Q: What is the target, and where does the binder sit?

A: The target is a toluene tolerance protein from the canis group. A helical, 77-residue minibinder lies against several of its helices and the adjoining strands and loops. All the complexes here are computed models, so the binding outcomes are predictions too, not measurements.

Q: Here is the target: MINSYICRLFVISLLFLFNNAFAYDATEACREHVRPCYFIVALKNQVEITVRDIKDKAKMYAGIQSIVDRVLNIKDISRFVLGSYWNTMSADEQEKFISEYSKYIKRMYSKQLCKYSVYDMNILSIKSPKADHYLINTRLSHEKDVNNFLMVEFKLINTGNGFLLSDIKINSAISFSITQRSMIKNMISKQGIDGMISYFQLENASAKY

Here is the starting binder: QEEKLREQRREFLRQVFEDVIKQFKKNPKEYRKAYRQWRRQNGLDGDGDDDPDDQIAFMKSIIRQVAEFHFDEYFFE

Modelled complex:
Amino acid sequence: MINSYICRLFVISLLFLFNNAFAYDATEACREHVRPCYFIVALKNQVEITVRDIKDKAKMYAGIQSIVDRVLNIKDISRFVLGSYWNTMSADEQEKFISEYSKYIKRMYSKQLCKYSVYDMNILSIKSPKADHYLINTRLSHEKDVNNFLMVEFKLINTGNGFLLSDIKINSAISFSITQRSMIKNMISKQGIDGMISYFQLENASAKY
Amino acid sequence: QEEKLREQRREFLRQVFEDVIKQFKKNPKEYRKAYRQWRRQNGLDGDGDDDPDDQIAFMKSIIRQVAEFHFDEYFFE
Repeated sequence: MINSYICRLFVISLLFLFNNAFAYDATEACREHVRPCYFIVALKNQVEITVRDIKDKAKMYAGIQSIVDRVLNIKDISRFVLGSYWNTMSADEQEKFISEYSKYIKRMYSKQLCKYSVYDMNILSIKSPKADHYLINTRLSHEKDVNNFLMVEFKLINTGNGFLLSDIKINSAISFSITQRSMIKNMISKQGIDGMISYFQLENASAKY
Repeated sequence: QEEKLREQRREFLRQVFEDVIKQFKKNPKEYRKAYRQWRRQNGLDGDGDDDPDDQIAFMKSIIRQVAEFHFDEYFFE
């Protein structure tokens, strides 16, 4: 409850304390797409507050995973990475995959968002390639090291109940979902569906957090 | 079981490396953009687009970023 009030106050304070230059940059880049822009800013701020305020590392990661559970488009990502294989899987195989894969991607996205929380985010552009789909191009920079930056593109989908995070692409080359799709296809071709599910079971069993 | 997981992760990264190469061969402009960005991130501005050692280092950096994103523990060597 106290952390909830602190999160709300910090979000309001960050919006207020951002000077005209930051507000100008956000307004200009977000001009045609204000709501997806605010979603990404709010997501980063929630993760940042969690990392700052929770000192126990295991509890801090659990807090980030709780945020990710609310915002990650698990169903869309899971269907995308399986592609046509989804329709060839039995109901039992689909259920086992979703159970294991959701644990895995929540943990991977939580780790990545935790990494991003230490950078300053500058939103460079927002594009909508089709209805309800948004690509938010950002630069994540470190204030004291101009060479320490990341180019990160977030994919959002508006579901009618709000935005969900559906992909992250790093440095123009590394989409999480496209990489996963290629690897899942390869694992199924070599080890079958059971072998692919076993891989994610092994990743989940090896997890520290 | 750890040896099995490590072998599967290496196969995972080998496949990603091949896929990234294929993507860049189909899109040479995207390769140059990403490579020049990587050079700036590492303080290597200037003439070096044809340096094979820098291109290998760039590709290694992609493999490290993939390992960091897709695995709980990064163990690429």

Call the best binder so far the parent sequence. Would a variant with Q15V and E68D be preferred over it for engaging the target?

A: Yes, it is predicted to bind better, and both swaps carry forward. In the binder's first helix, V15 rests against target N186 as the glutamine does. In its third helix, D68 keeps the salt bridge to target K115 and the backbone hydrogen bond to K111. Shorter side chains reach the same partners, so the contacts don't explain the gain.

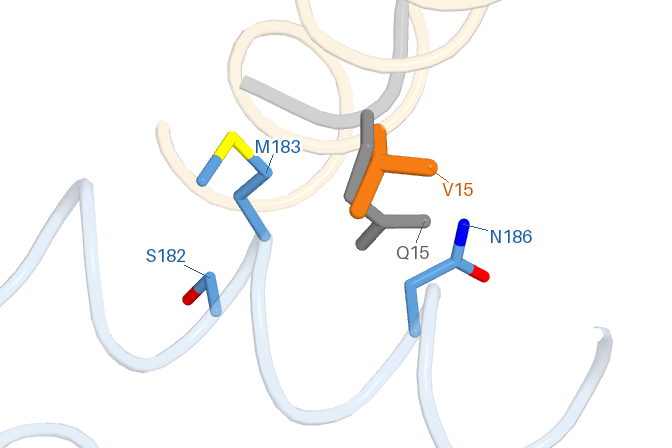
Q15V beside target S182, M183 and N186, with the old side chain gray, the new one orange and target residues blue. In every panel, a dashed line is a polar contact in that particular model; the description keeps to bonds found in a majority of the models.

Q: Do H70I and D72M make this a weaker binder?

A: Yes, far weaker in the prediction. H70, ending the binder's third helix, hydrogen-bonds to target Q180 and, through its backbone, Y104, while touching F176 and T179. Isoleucine holds no lasting contact. In the fourth helix, D72M trades a salt bridge with target R107 for packing against Y104 and M108. Losing these polar links plausibly outweighs the new packing.

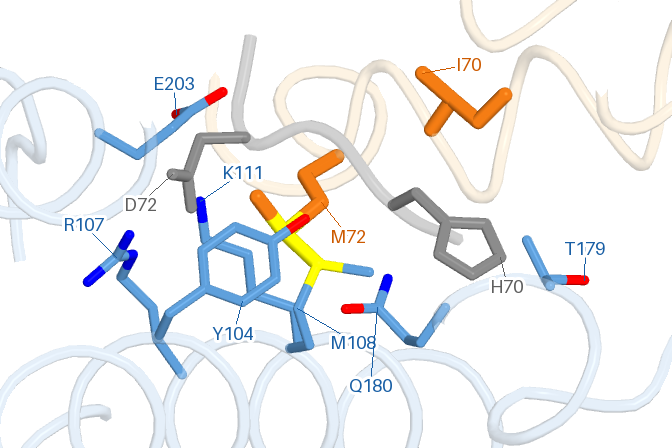
H70I and D72M among target Y104, R107, M108 and Q180.

Q: I'm thinking about R9Q with F69A. Worth it?

A: Probably not; binding is predicted to fall. R9Q reduces a first-helix salt bridge with target E203 to a hydrogen bond. The binder's F69 ring lies against target Q112, I168, I170 and F176, whereas alanine reaches only F176. Either loss could matter.

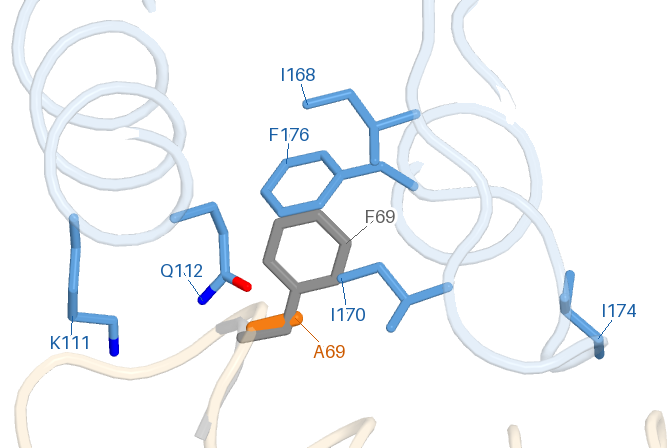
F69A near target Q112, I168, I170 and F176.

Q: Does the variant with I62V and H70N lose or gain affinity?

A: It gains predicted affinity and becomes the parent sequence. Binder N70 keeps the hydrogen bonds to target Y104 and Q180, and leans on M183 instead of F176 and T179. A compact polar side chain seems to suit this spot. Binder V62, also in the third helix, newly grazes target I170, N171 and I174, so either swap may contribute.

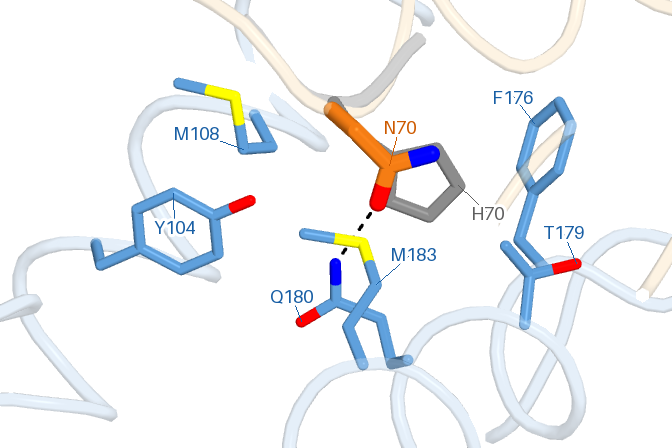
H70N near target Y104, F176, Q180 and M183.

Q: Assuming a variant with Q37E and D72E were built, would it beat the parent sequence?

A: Probably not; it is expected to fall short. Q37, in the binder's second helix, rests on target F149, while glutamate only brushes F149 and M151. A charge may be unwelcome beside these nonpolar residues. Binder E72 keeps the salt bridge to target R107 and adds contact with M108, but stays near the negative E203.

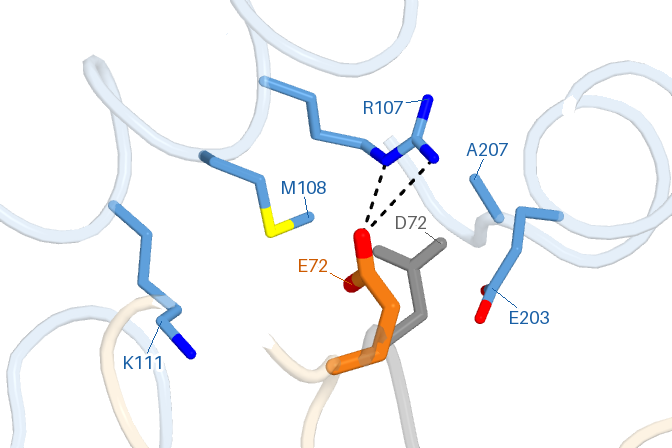
D72E near target R107, M108 and E203.

Q: Would D19W with F24I be preferred over the parent sequence?

A: No, the parent sequence is predicted to bind far better. In its first helix, D19 hydrogen-bonds to target T179 and S182, and its F24 covers target A173 and I174. The variant can't be placed with confidence, so its contacts are unknown. Bulky tryptophan may fit poorly where a small carboxylate meets hydroxyl groups.

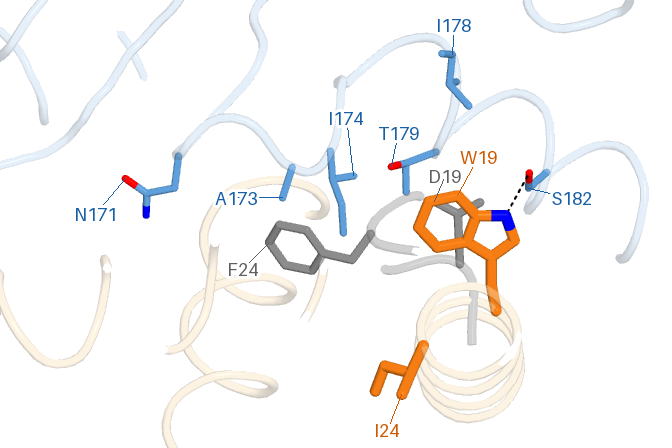
D19W and F24I with target A173, I174, T179 and S182.

Q: Do F12Q and N27H weaken binding?

A: No, they strengthen it in the models, and both join the parent sequence. Binder Q12, in the first helix, gives up target Y199 but still lies along M183 and M187, and adds a hydrogen bond to N186. Glutamine can offer both packing and a polar tip. In the following binder loop, H27 settles against target A173, which asparagine only skims. Either change could help.

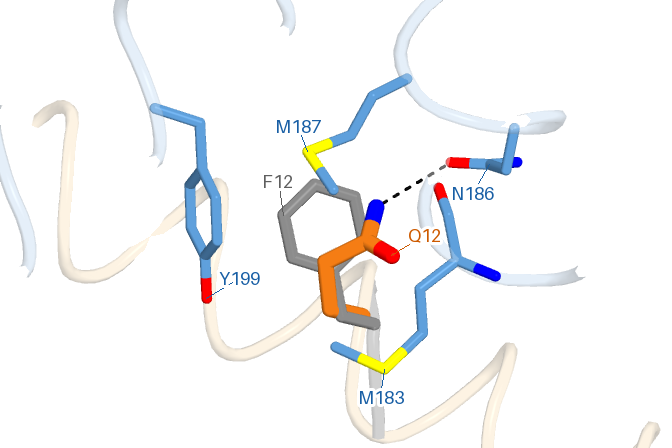
F12Q near target M183, N186, M187 and Y199.

Q: Is Q12V with F76Y worth making?

A: Probably not; a drop in binding is predicted. Binder V12 touches target M183 and Y199 but loses M187 and the N186 hydrogen bond, suggesting that reach and polarity matter here. In the fourth helix, F76Y turns a residue with no stable partner into one that just grazes target K111.

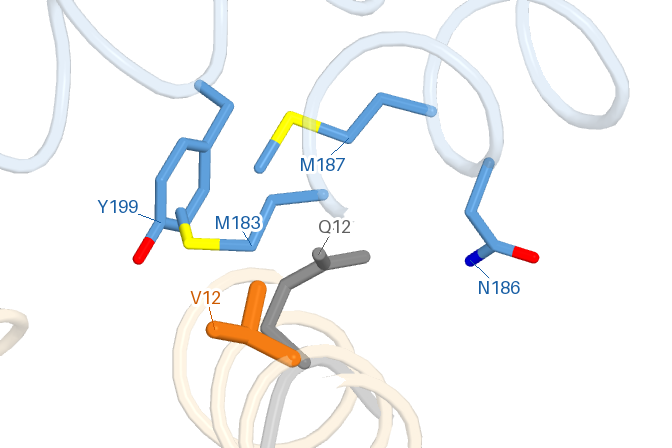
Q12V near target M183, N186, M187 and Y199.

Q: Does L5H with D19Y lose or gain affinity?

A: It loses predicted affinity. Early in the first helix, binder H5 keeps leucine's contacts with target Y199, L202 and E203, and adds a hydrogen bond to E203. Binder Y19 lies against target I178 and T179 without aspartate's hydrogen bonds to T179 and S182. The whole binder shifts, and its Q23 lets go of the target's S175 backbone. The ring may be disturbing this polar network.

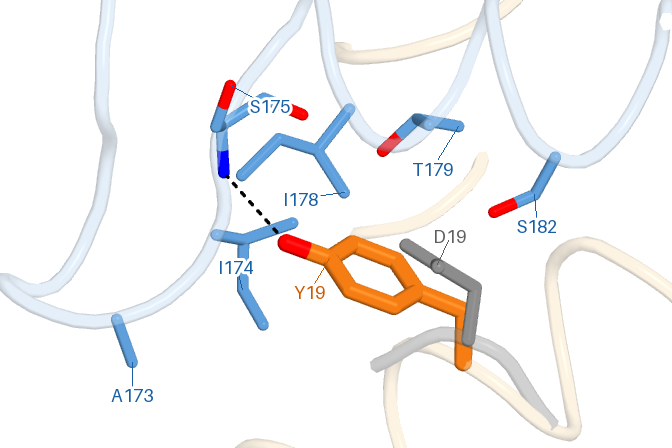
D19Y near target S175, I178, T179 and S182.

Q: If built, would a variant with Q8Y and F76Y beat the parent sequence?

A: Probably not; they're predicted to be about even, so neither swap is kept. In the first helix, Q8Y exchanges a hydrogen bond to target Q191 for packing across Q191 and L202, retaining Y199. Those effects may cancel. Binder Y76 finds no lasting partner.

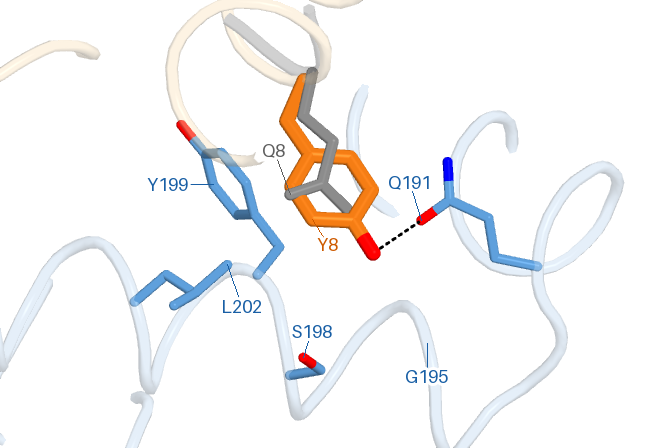
Q8Y near target Q191, Y199 and L202.

Q: Would E30F with Q65I be preferred for engaging the target?

A: No, the parent sequence is expected to bind better. E30F moves a second-helix contact from target S172 to A173. In the third helix, Q65I keeps target I170 and adds L150. Elsewhere, binder D68 gains hydrogen bonding to target Q112, while binder F24 and F69 lose target N171 and I105, respectively. These mixed changes offer no clear cause.

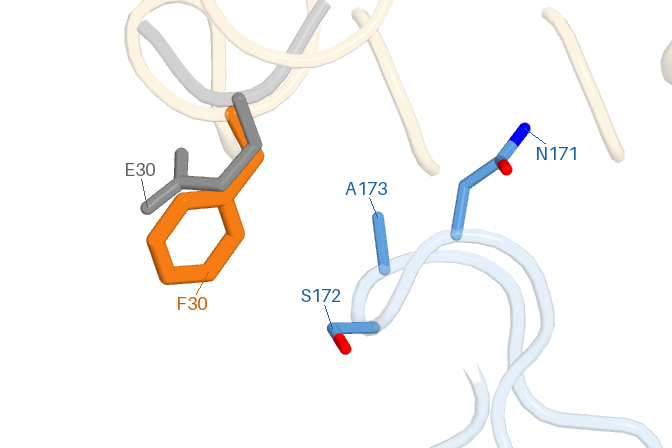
E30F beside target N171, S172 and A173.

Q: Do Q37E and F69M make the binder weaker?

A: Yes, weaker by prediction. Binder E37 still rests on target F149, but binder M69 has no stable hold on the largely hydrophobic patch that phenylalanine occupies: target I105, M108, Y109, Q112 and F176. A flexible chain may be a poor substitute for a flat ring, though the charge from Q37E could also cost something.

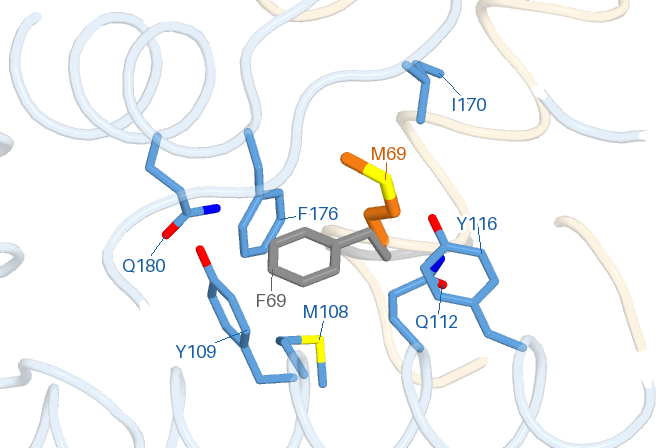
F69M near target M108, Y109, Q112 and F176.

Q: What about D72S with F75L? Worth it?

A: Probably not; modeled binding declines. Binder S72 loses the salt bridge to target R107 and only brushes K111. Position 75, also in the fourth helix, has no steady partner either way. The lost bridge is the likelier cause, even though serine removes a like charge near target E203.

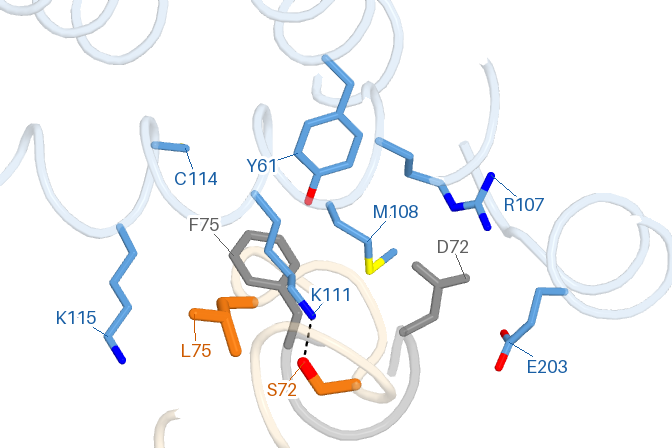
D72S and F75L with target R107, K111, K115 and E203.

Q: Does Q41R with D72E lose or gain affinity?

A: Neither, by prediction, so the parent sequence stays. In the second helix, Q41R gives up hydrogen bonds to the target backbone at N147 and F149 and simply leans on N147. Binder E72 preserves the bridge to target R107 and touches M108 and A207. Both swaps may be harmless, or they may offset each other.

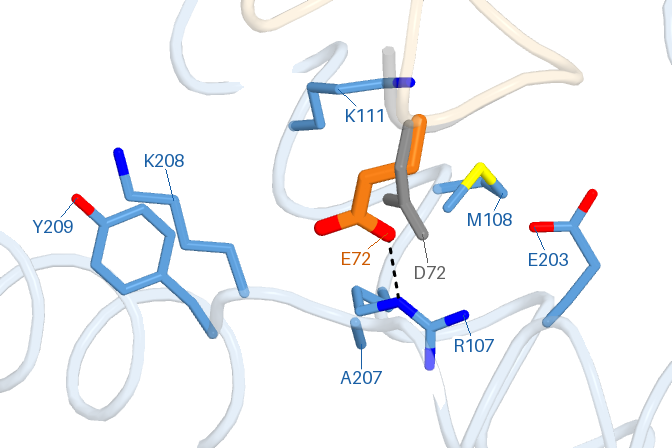
D72E near target R107, M108, E203 and A207.

Q: Would a binder built with N70K and D72M beat the parent sequence?

A: Probably not; its computed binding falls short. Neither new residue holds on to the target. The binder loses its hydrogen bonds to target Y104 and Q180 and its bridge to R107, and its F69 slips off target I105 and M108. This again suggests that polar links secure this stretch.

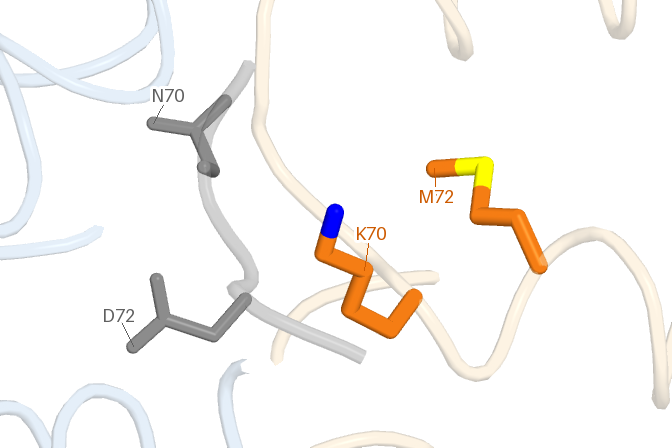
N70K and D72M, with the old binder laid onto the new pose and no target residue near enough to draw.

Q: Would Q65K with F75R be preferred?

A: No; neither sequence is predicted to bind better, and the swaps are dropped. Binder K65 rests against target I170 as glutamine does, presumably through its hydrocarbon stem. Binder R75, like phenylalanine, makes no lasting contact.

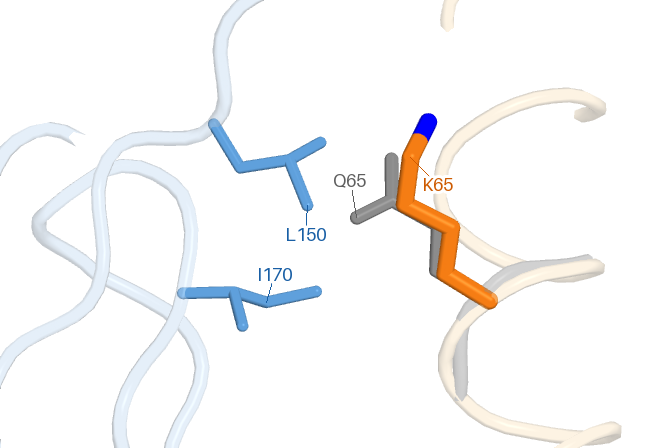
Q65K beside target L150 and I170.

Q: Do Q12Y and Q23K weaken binding?

A: Yes, predicted binding is far weaker. Binder Y12 keeps target M183 and M187, adds Y199, and hydrogen-bonds to Q191 instead of N186. Binder Q23, in the first helix, lies against target I174 and I178 and hydrogen-bonds to T179 and the S175 backbone. Lysine loses all of that and sits near the target's positive K169. The binder also shifts. Lost hydrogen bonds, repulsion and added bulk could each contribute.

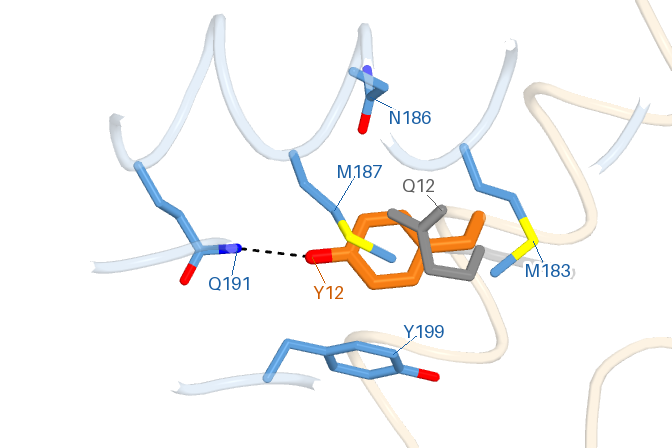
Q12Y near target M183, N186, M187, Q191 and Y199.

Q: Which sequence comes out best overall?

A: The one carrying F12Q, Q15V, N27H, I62V, E68D and H70N. It is predicted to bind far better than the start, with a confidently modeled interface: QEEKLREQRREQLRVVFEDVIKQFKKHPKEYRKAYRQWRRQNGLDGDGDDDPDDQIAFMKSVIRQVADFNFDEYFFE

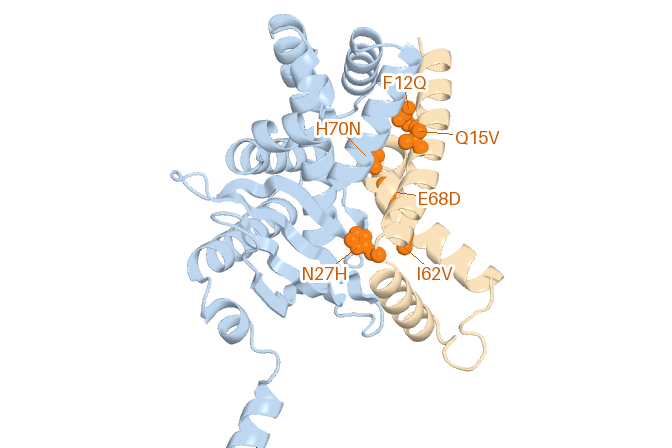
The final complex, with the target pale blue, the binder pale orange and side chains that differ from the start as orange spheres.

Q: So what does this target want from a binder?

A: The swaps come in pairs, so preferences at single positions are inferences. Along the binder's first helix, the predictions favor side chains that both pack and hydrogen-bond: Q12 for target M183, M187 and N186, D19 for target T179 and S182, and Q23 for target S175 and T179. Binder L5, V15 and F24 supply nonpolar packing around them.

Further along, they favor an aromatic ring at binder position 69, a compact polar residue at 70 for target Y104 and Q180, and acids at 68 and 72 facing target K115 and R107. Binder positions 75 and 76 appear to add little.

They disfavor large rings at binder position 19, nonpolar or aromatic residues at 12, lysine at 23 and possibly an acid at 37, as well as giving up the ring at 69, the hydrogen bonds at 70 or the charge at 72.